Q: What are we starting from? The target is a DUF6894 family protein from an unclassified Sphingomonas, possibly just one domain: MQRFFIHVWNGTGFVPDEEGQELPGPEAAVETAIDSVRSIVSEDARYGLIDLDGRVRVDDARGQTVAELAFRDAFTLRLEGDGS

The binder is an antibody Fv: VH: EVQLVESGGGLVQPGGSLRLSCAASGFTYSDYNVHWVRQAPGKGLEWVAEFNSKGDETYYADSVKGRFTISADTSKNTAYLQMNSLRAEDTAVYYCARGDYDEEFGTQLNYPAYWGQGTLVTVSS VL: DIQMTQSPSSLSASVGDRVTITCRASQSVYWSLAWYQQKPGKAPKLLIYSASQLLSGVPSRFSGSRSGTDFTLTISSLQPEDFATYYCQQRAGDVYTFGQGTKVEIK

In silico complex, binder last:
């Protein structure tokens, strides 16, 4: 178990993770970050907004950035073609 | 304008001591992690030490542990590398480096993004 | 310590060529991998952090990728200013080890 910090920037502001979370390793921390992004975007979608203007950064306890993802990277988008 | 300037390099005999300084200017924050990286003439890069401003933690390469001490004086925006019991294999250009400020995250990126131009340390009889 | 094996040690290329450089870690470093460029007489310059994240101000022709313990730096269309020595560095272990470097020379 290691402590990871999952920080979010959502296009309008920075939301730090000051407490962090104990997780089995970097892969689990990235999965947790993806889940957090999906939760954020899903909540906005309840009110008619799909907002992918954001990023998430996973840091370890030594302050090393383990991974960084755009909100878009947490999704596979399927859209109609242009003009459909 | 971000600048890092190393000083204190020179010629020293084996077993001698030397203190390197890394003065920083142009930063919007004074609390960055500081790294020392060295490069022997004609050779590759070798990480030497890190001062982590979070909790004032220090980390060292095995080749220098017990002989080198990294420290920082945030009031002077300067980091130091105290080098004791110097050996010929310590001959190198010594660079200091610091992380970048990520304006979107409002935090430092703990990868060495800003580097000084280096100071040469020669350990020779 | 985690060893980083970089290949090739040197390569020759022409302006406009696609260049790839690889680093292999002796054990998992996850995404904690940086790429640097160094020109003679100059300090290293950070290009990529966290395996694939391009530092602000670095040209988009540079990219990084990870496959397990193998990492790749790609220059999609080599420019005259890209002739330099490139280093990877892992930042997952207790000490942050570099690869031995790859010199990219003009053909």

A: Numbering runs sequentially along each chain; antibody residues carry VH or VL, and unlabelled residues are the target's. CDR-H3 lies against the strands bearing Trp9, Arg55 and Arg57. CDR-H2 and CDR-L3 flank the loop around Arg62, while CDR-L1 reaches a helix at Pro26. All structures and binding effects here are computed, not measured. This design is the first template, the running best against which substitutions are judged.

Q: What does VL S50R do?

A: VL Ser50, in CDR-L2, grazes Thr65, Val66 and Ala67. The design scores below the template. The arginine forms a salt bridge with Glu68 but sits near Arg57, and VH Asp102 loses its bridge to Arg55. Charge repulsion may outweigh the gain.

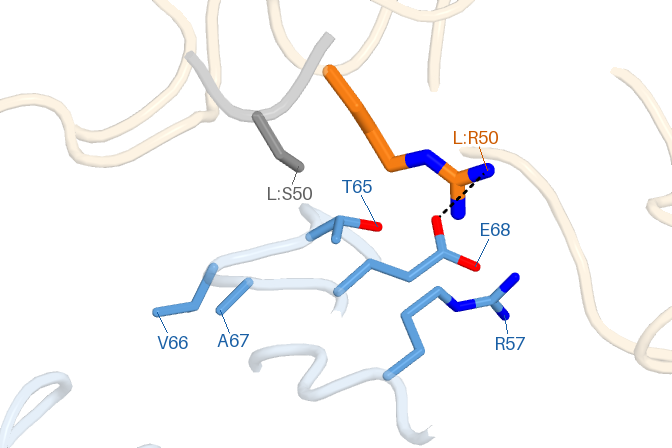
VL S50R near Arg57 and Glu68, with the old side chain gray, the new one orange and target residues blue. These views use one predicted model apiece and draw its polar contacts as dashes; the description keeps to bonds found in a majority of the models.

Q: And VH N52Y, D102L and G106V with VL Y96W?

A: VH Asn52 and VL Tyr96 hydrogen-bond to Arg62, VH Asp102 pairs with Arg55 and Arg57, and VH Gly106 makes no lasting contact. This design comes out behind in the prediction. The pose shifts, and VH Tyr52 reaches Ala61, but VL Trp96 only rests against Arg62 and VH Leu102 loses contact. Lost salt bridges are one plausible cause.

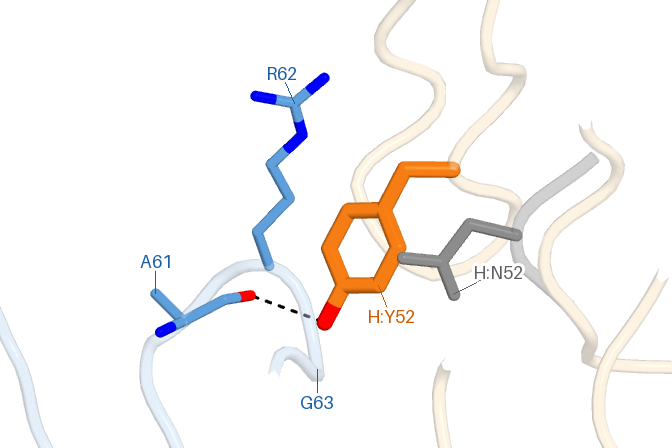
VH N52Y beside Ala61, Arg62 and Gly63.

Q: What if VH Y59L accompanies VL S50R?

A: VH Tyr59, in CDR-H2, leans on Arg62, and VL Ser50 skims Thr65 through Ala67. Together the substitutions are expected to hurt badly. No reliable pose emerges, so contacts cannot explain the drop.

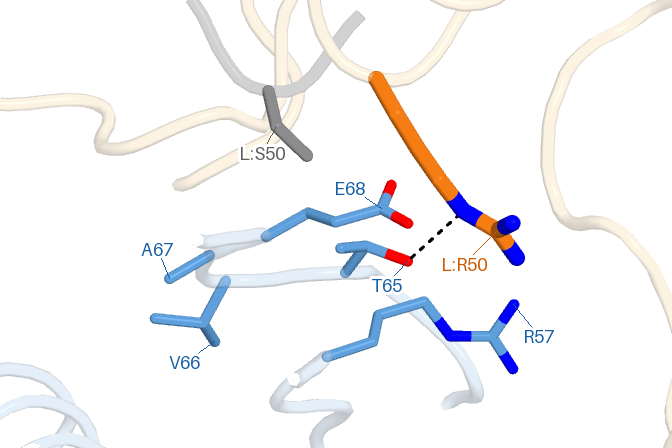
VL S50R with Arg57 and Thr65 through Glu68.

Q: How about VH D102G with VL Y30R?

A: VH Asp102 bridges Arg55 and Arg57; VL Tyr30 lies against Pro26 and Glu27. By the model, this design is far less likely to bind, and its placement is uncertain. Removing the acid may contribute, but neither substitution is isolated.

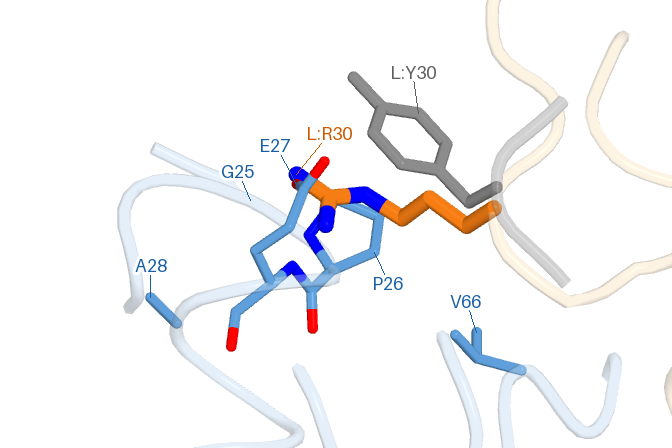
VL Y30R near Pro26 and Glu27, overlaid on the template's pose.

Q: What about VH N110D with VL R91S?

A: Both original residues hydrogen-bond to Gln64, VH Asn110 through its backbone. A weaker binder is expected. VL Ser91 keeps a hydrogen bond but loses the arginine's packing, while VH Asp110 touches Gln64 without bonding. A looser hold on this loop may be responsible.

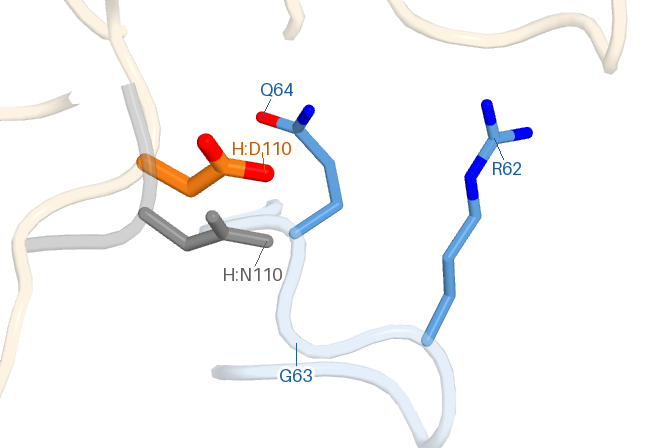
VH N110D beside Arg62, Gly63 and Gln64.

Q: And VH Y59R alone?

A: It replaces the ring resting on Arg62, and the design scores about level with the template, which stays. The arginine still lies against Arg62 despite their like charges, suggesting a tolerant position.

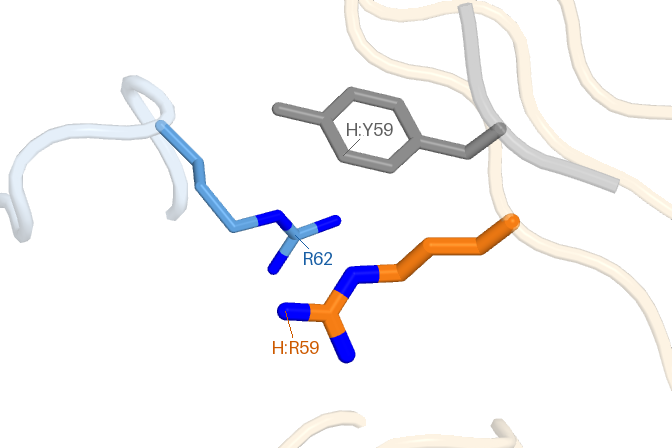
VH Y59R next to Arg62.

Q: What happens with VH F105Y plus VL Y30D, Y49N and Y96V?

A: VH Phe105 nestles among His7, Val8, Trp9, Phe14 and Arg55 through Arg57. The three VL tyrosines touch Pro26 and Glu27, Glu68, and Arg62, respectively. The design falls far behind in the prediction, with no dependable pose. Altering so many aromatic contacts at once obscures the cause.

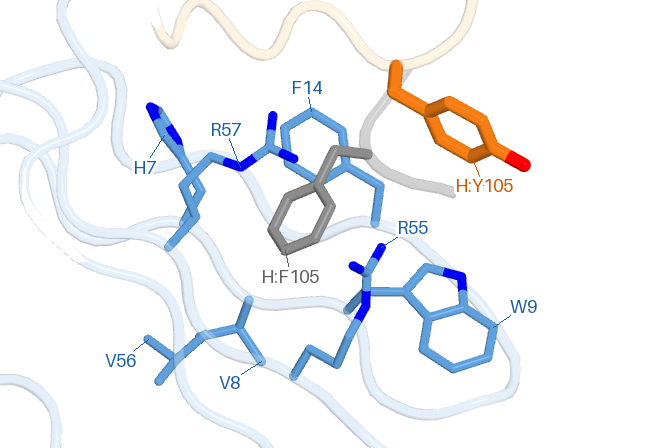
VH F105Y among Trp9, Phe14 and Arg57, overlaid on the template's pose.

Q: And VH D102S, F105L and N110G with VL R91N?

A: These replace the acid facing Arg55 and Arg57, the ring beside Trp9, and two partners of Gln64. The combination is expected to hurt. VH Ser102 loses contact, VH Leu105 reaches only Trp9 and Arg57, and the other two merely brush Gln64. The smaller side chains probably cover too little surface.

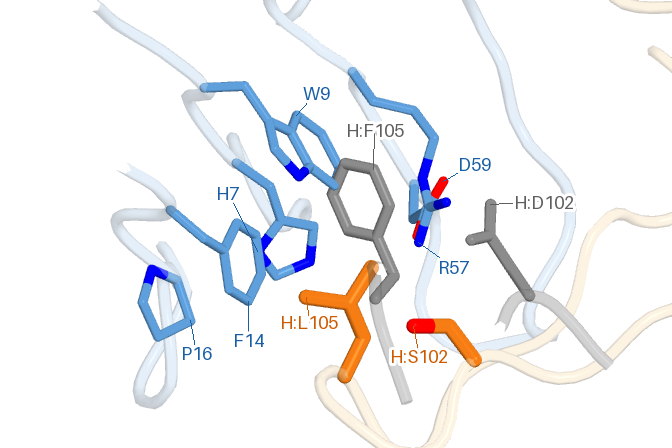
VH F105L and D102S near Trp9 and Arg57, with the old binder overlaid on the new pose.

Q: How do VH S30D, G55V and Y59L fare with VL Q53R?

A: VH Ser30 and VH Gly55 have no stable contacts, VH Tyr59 touches Arg62, and VL Gln53 bonds to the Glu68 backbone. This design scores above the template and replaces it. VH Val55 and VH Leu59 both pack against Arg62, whose salt bridge passes from VH Glu50 to VH Glu57. VL Arg53 pairs with Glu68, though near Arg55, and VH Asp30 stays clear. The added packing and charge pairing may help, but the credit cannot be divided.

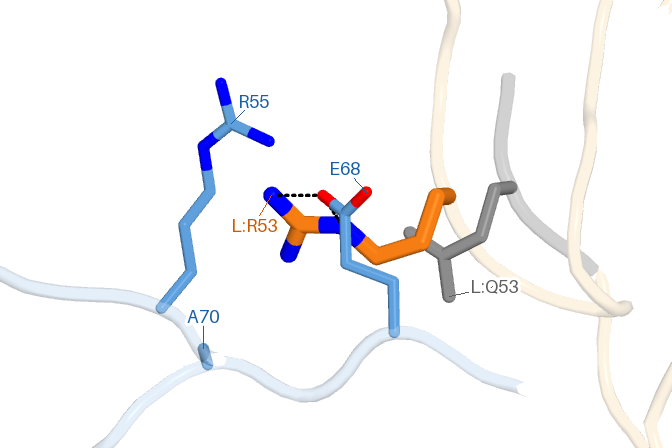
VL Q53R with Arg55, Glu68 and Ala70.

Q: What does VH F105Y do on this template?

A: VH Phe105 touches His7, Trp9, Phe14 and Arg55 through Arg57. With tyrosine, the model finds binding less likely. The hydroxyl finds Glu68, but the ring leaves His7, Arg55 and Val56. Satisfying the polar group apparently costs packing.

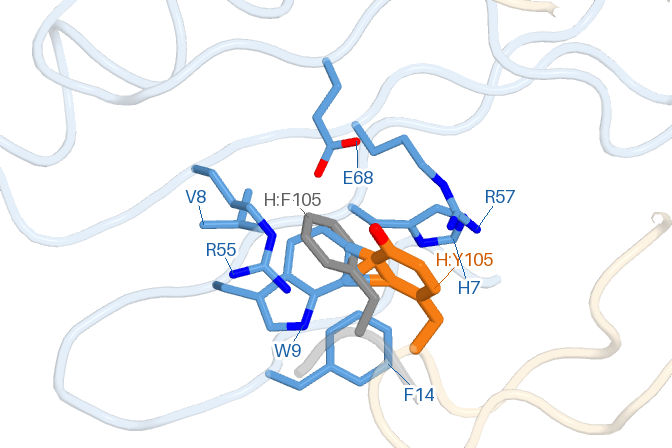
VH F105Y with Trp9, Phe14, Arg57 and Glu68.

Q: And VH L59Y, F105Y and L109I with VL S50Y?

A: VH Leu59 meets Arg62, VH Phe105 sits by Trp9, VH Leu109 grazes Arg57 and Thr65, and VL Ser50 touches Ala67. A much weaker binder is expected, and the model settles on no pose. VH F105Y probably contributes, given its result alone.

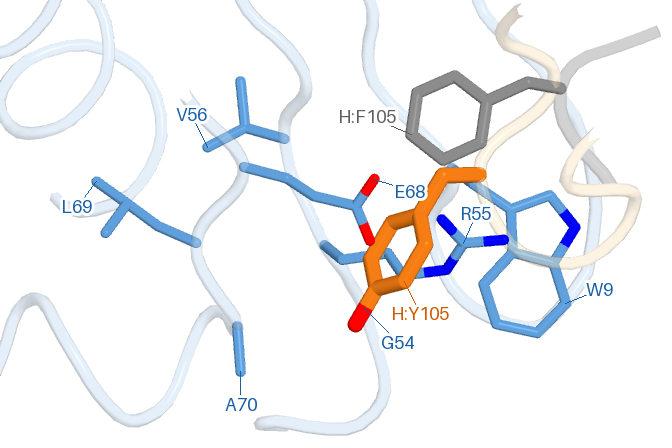
VH F105Y near Trp9, Arg55 and Glu68, overlaid on the template's pose.

Q: What about VH Y111F?

A: VH Tyr111 now only brushes Thr65. The prediction is essentially unchanged, and the template stays. Phenylalanine brushes it too, so the hydroxyl seems to add little here.

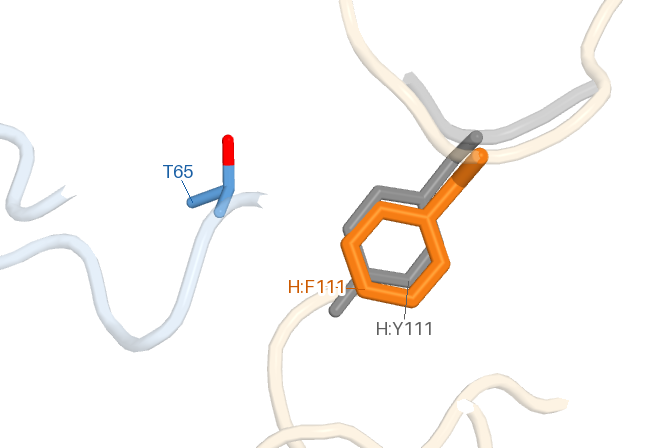
VH Y111F beside Thr65.

Q: And VH N52S with VL Y96H?

A: VH Asn52 hydrogen-bonds to the Arg62 backbone; VL Tyr96 lightly touches Arg62 and Gln64. The design scores far below the template. VL His96 keeps those light contacts, while VH Ser52 loses the bond, perhaps being too short. That loss is a suspect, though it is not isolated.

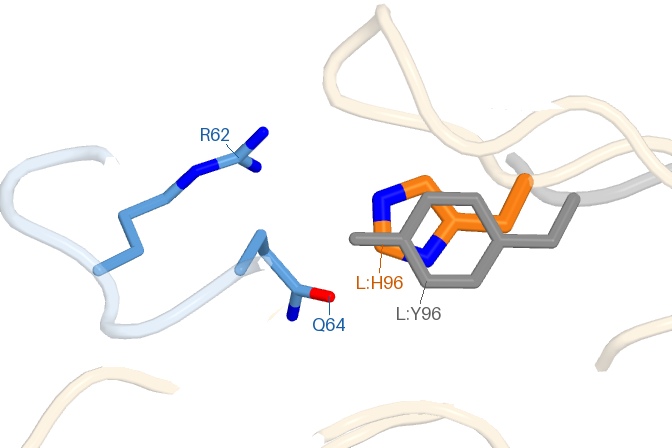
VL Y96H near Arg62 and Gln64.

Q: What does VL Y30L do?

A: VL Tyr30 lies on Pro26 and Glu27. Leucine comes out ahead in the prediction, giving a new template. It keeps only Pro26, but VL Trp31 gains Leu69 and a backbone bond with Val66, and VL Ser32 bonds to the Thr65 backbone. The smaller side chain may let CDR-L1 settle against the target.

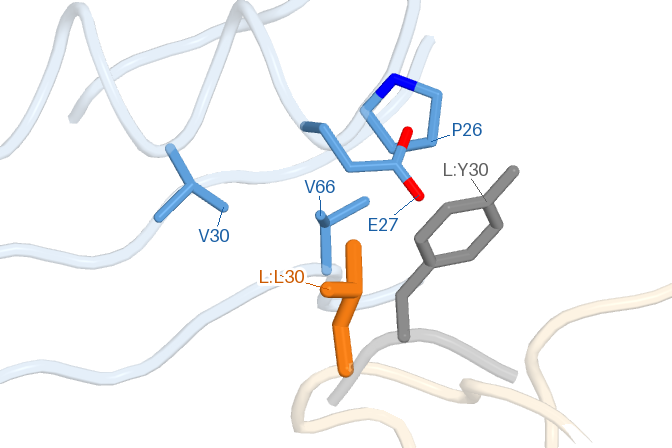
VL Y30L with Pro26, Glu27, Val30 and Val66.

Q: How about VH E104W with VL S32L?

A: VH Glu104 touches Phe14 and pairs with Arg55; VL Ser32 bonds to Thr65. The pair is expected to hurt greatly. VH Trp104 lies against Trp9 and Arg55, and VL Leu32 against Val66, but both polar links vanish, as does the VL Trp31 backbone bond. Nonpolar bulk seems a poor exchange.

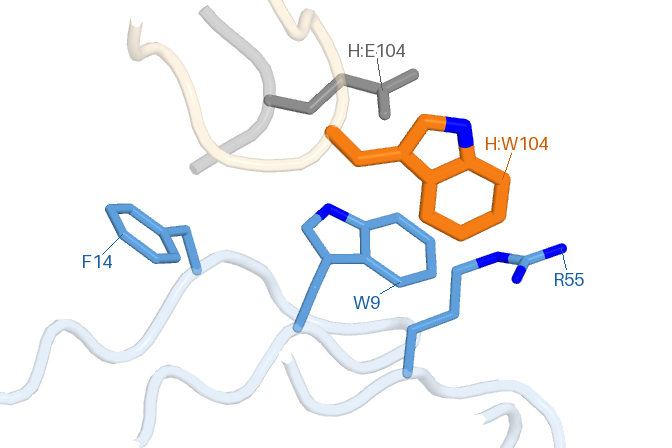
VH E104W with Trp9, Phe14 and Arg55.

Q: And VH D100L with VL Y49W?

A: Neither VH Asp100, in CDR-H3, nor the framework residue VL Tyr49 holds a contact in this template. The design is expected to be a stronger binder and becomes the template. VL Trp49 reaches Arg57 and Thr65, and VH Phe105 adds Val8 and Val15. The larger ring may fill a gap, although VH Leu100, still off the target, could help indirectly.

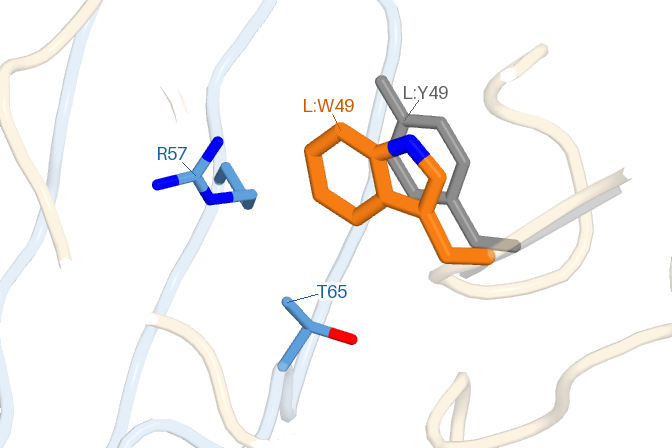
VL Y49W beside Arg57 and Thr65.

Q: Which design is best overall?

A: That one, which scores far above the start with a confidently modelled interface. It carries VH S30D, G55V, Y59L and D100L, and VL Y30L, Y49W and Q53R: VH: EVQLVESGGGLVQPGGSLRLSCAASGFTYDDYNVHWVRQAPGKGLEWVAEFNSKVDETLYADSVKGRFTISADTSKNTAYLQMNSLRAEDTAVYYCARGLYDEEFGTQLNYPAYWGQGTLVTVSS VL: DIQMTQSPSSLSASVGDRVTITCRASQSVLWSLAWYQQKPGKAPKLLIWSASRLLSGVPSRFSGSRSGTDFTLTISSLQPEDFATYYCQQRAGDVYTFGQGTKVEIK

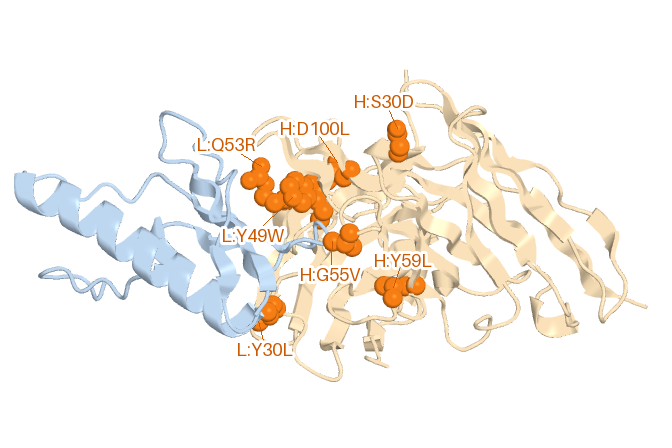
The final complex, target pale blue and binder pale orange, with side chains that differ from the start as orange spheres.

Q: What does this target want from a binder?

A: The predictions favor phenylalanine at VH 105, against His7, Trp9 and Phe14, with acids at VH 102 and 104 facing Arg57 and Arg55. Around Arg62, the best design combines a backbone hydrogen bond from VH Asn52, packing from VH Val55, and salt bridges from VH Glu57 and VL Asp94. Along Thr65 through Leu69, it uses tryptophans at VL 31 and 49 and small hydrogen-bonding serines at VL 32 and 50, with VL Arg53 against Glu68. Leucine is preferred to tyrosine at VL 30, beside Pro26.

The predictions argue against tyrosine at VH 105 and arginine at VL 50. Designs that remove the VH 102 or 104 acid, or replace VH Asn52, also fall behind, though always with other substitutions present. VH 59 and 111 appear more forgiving.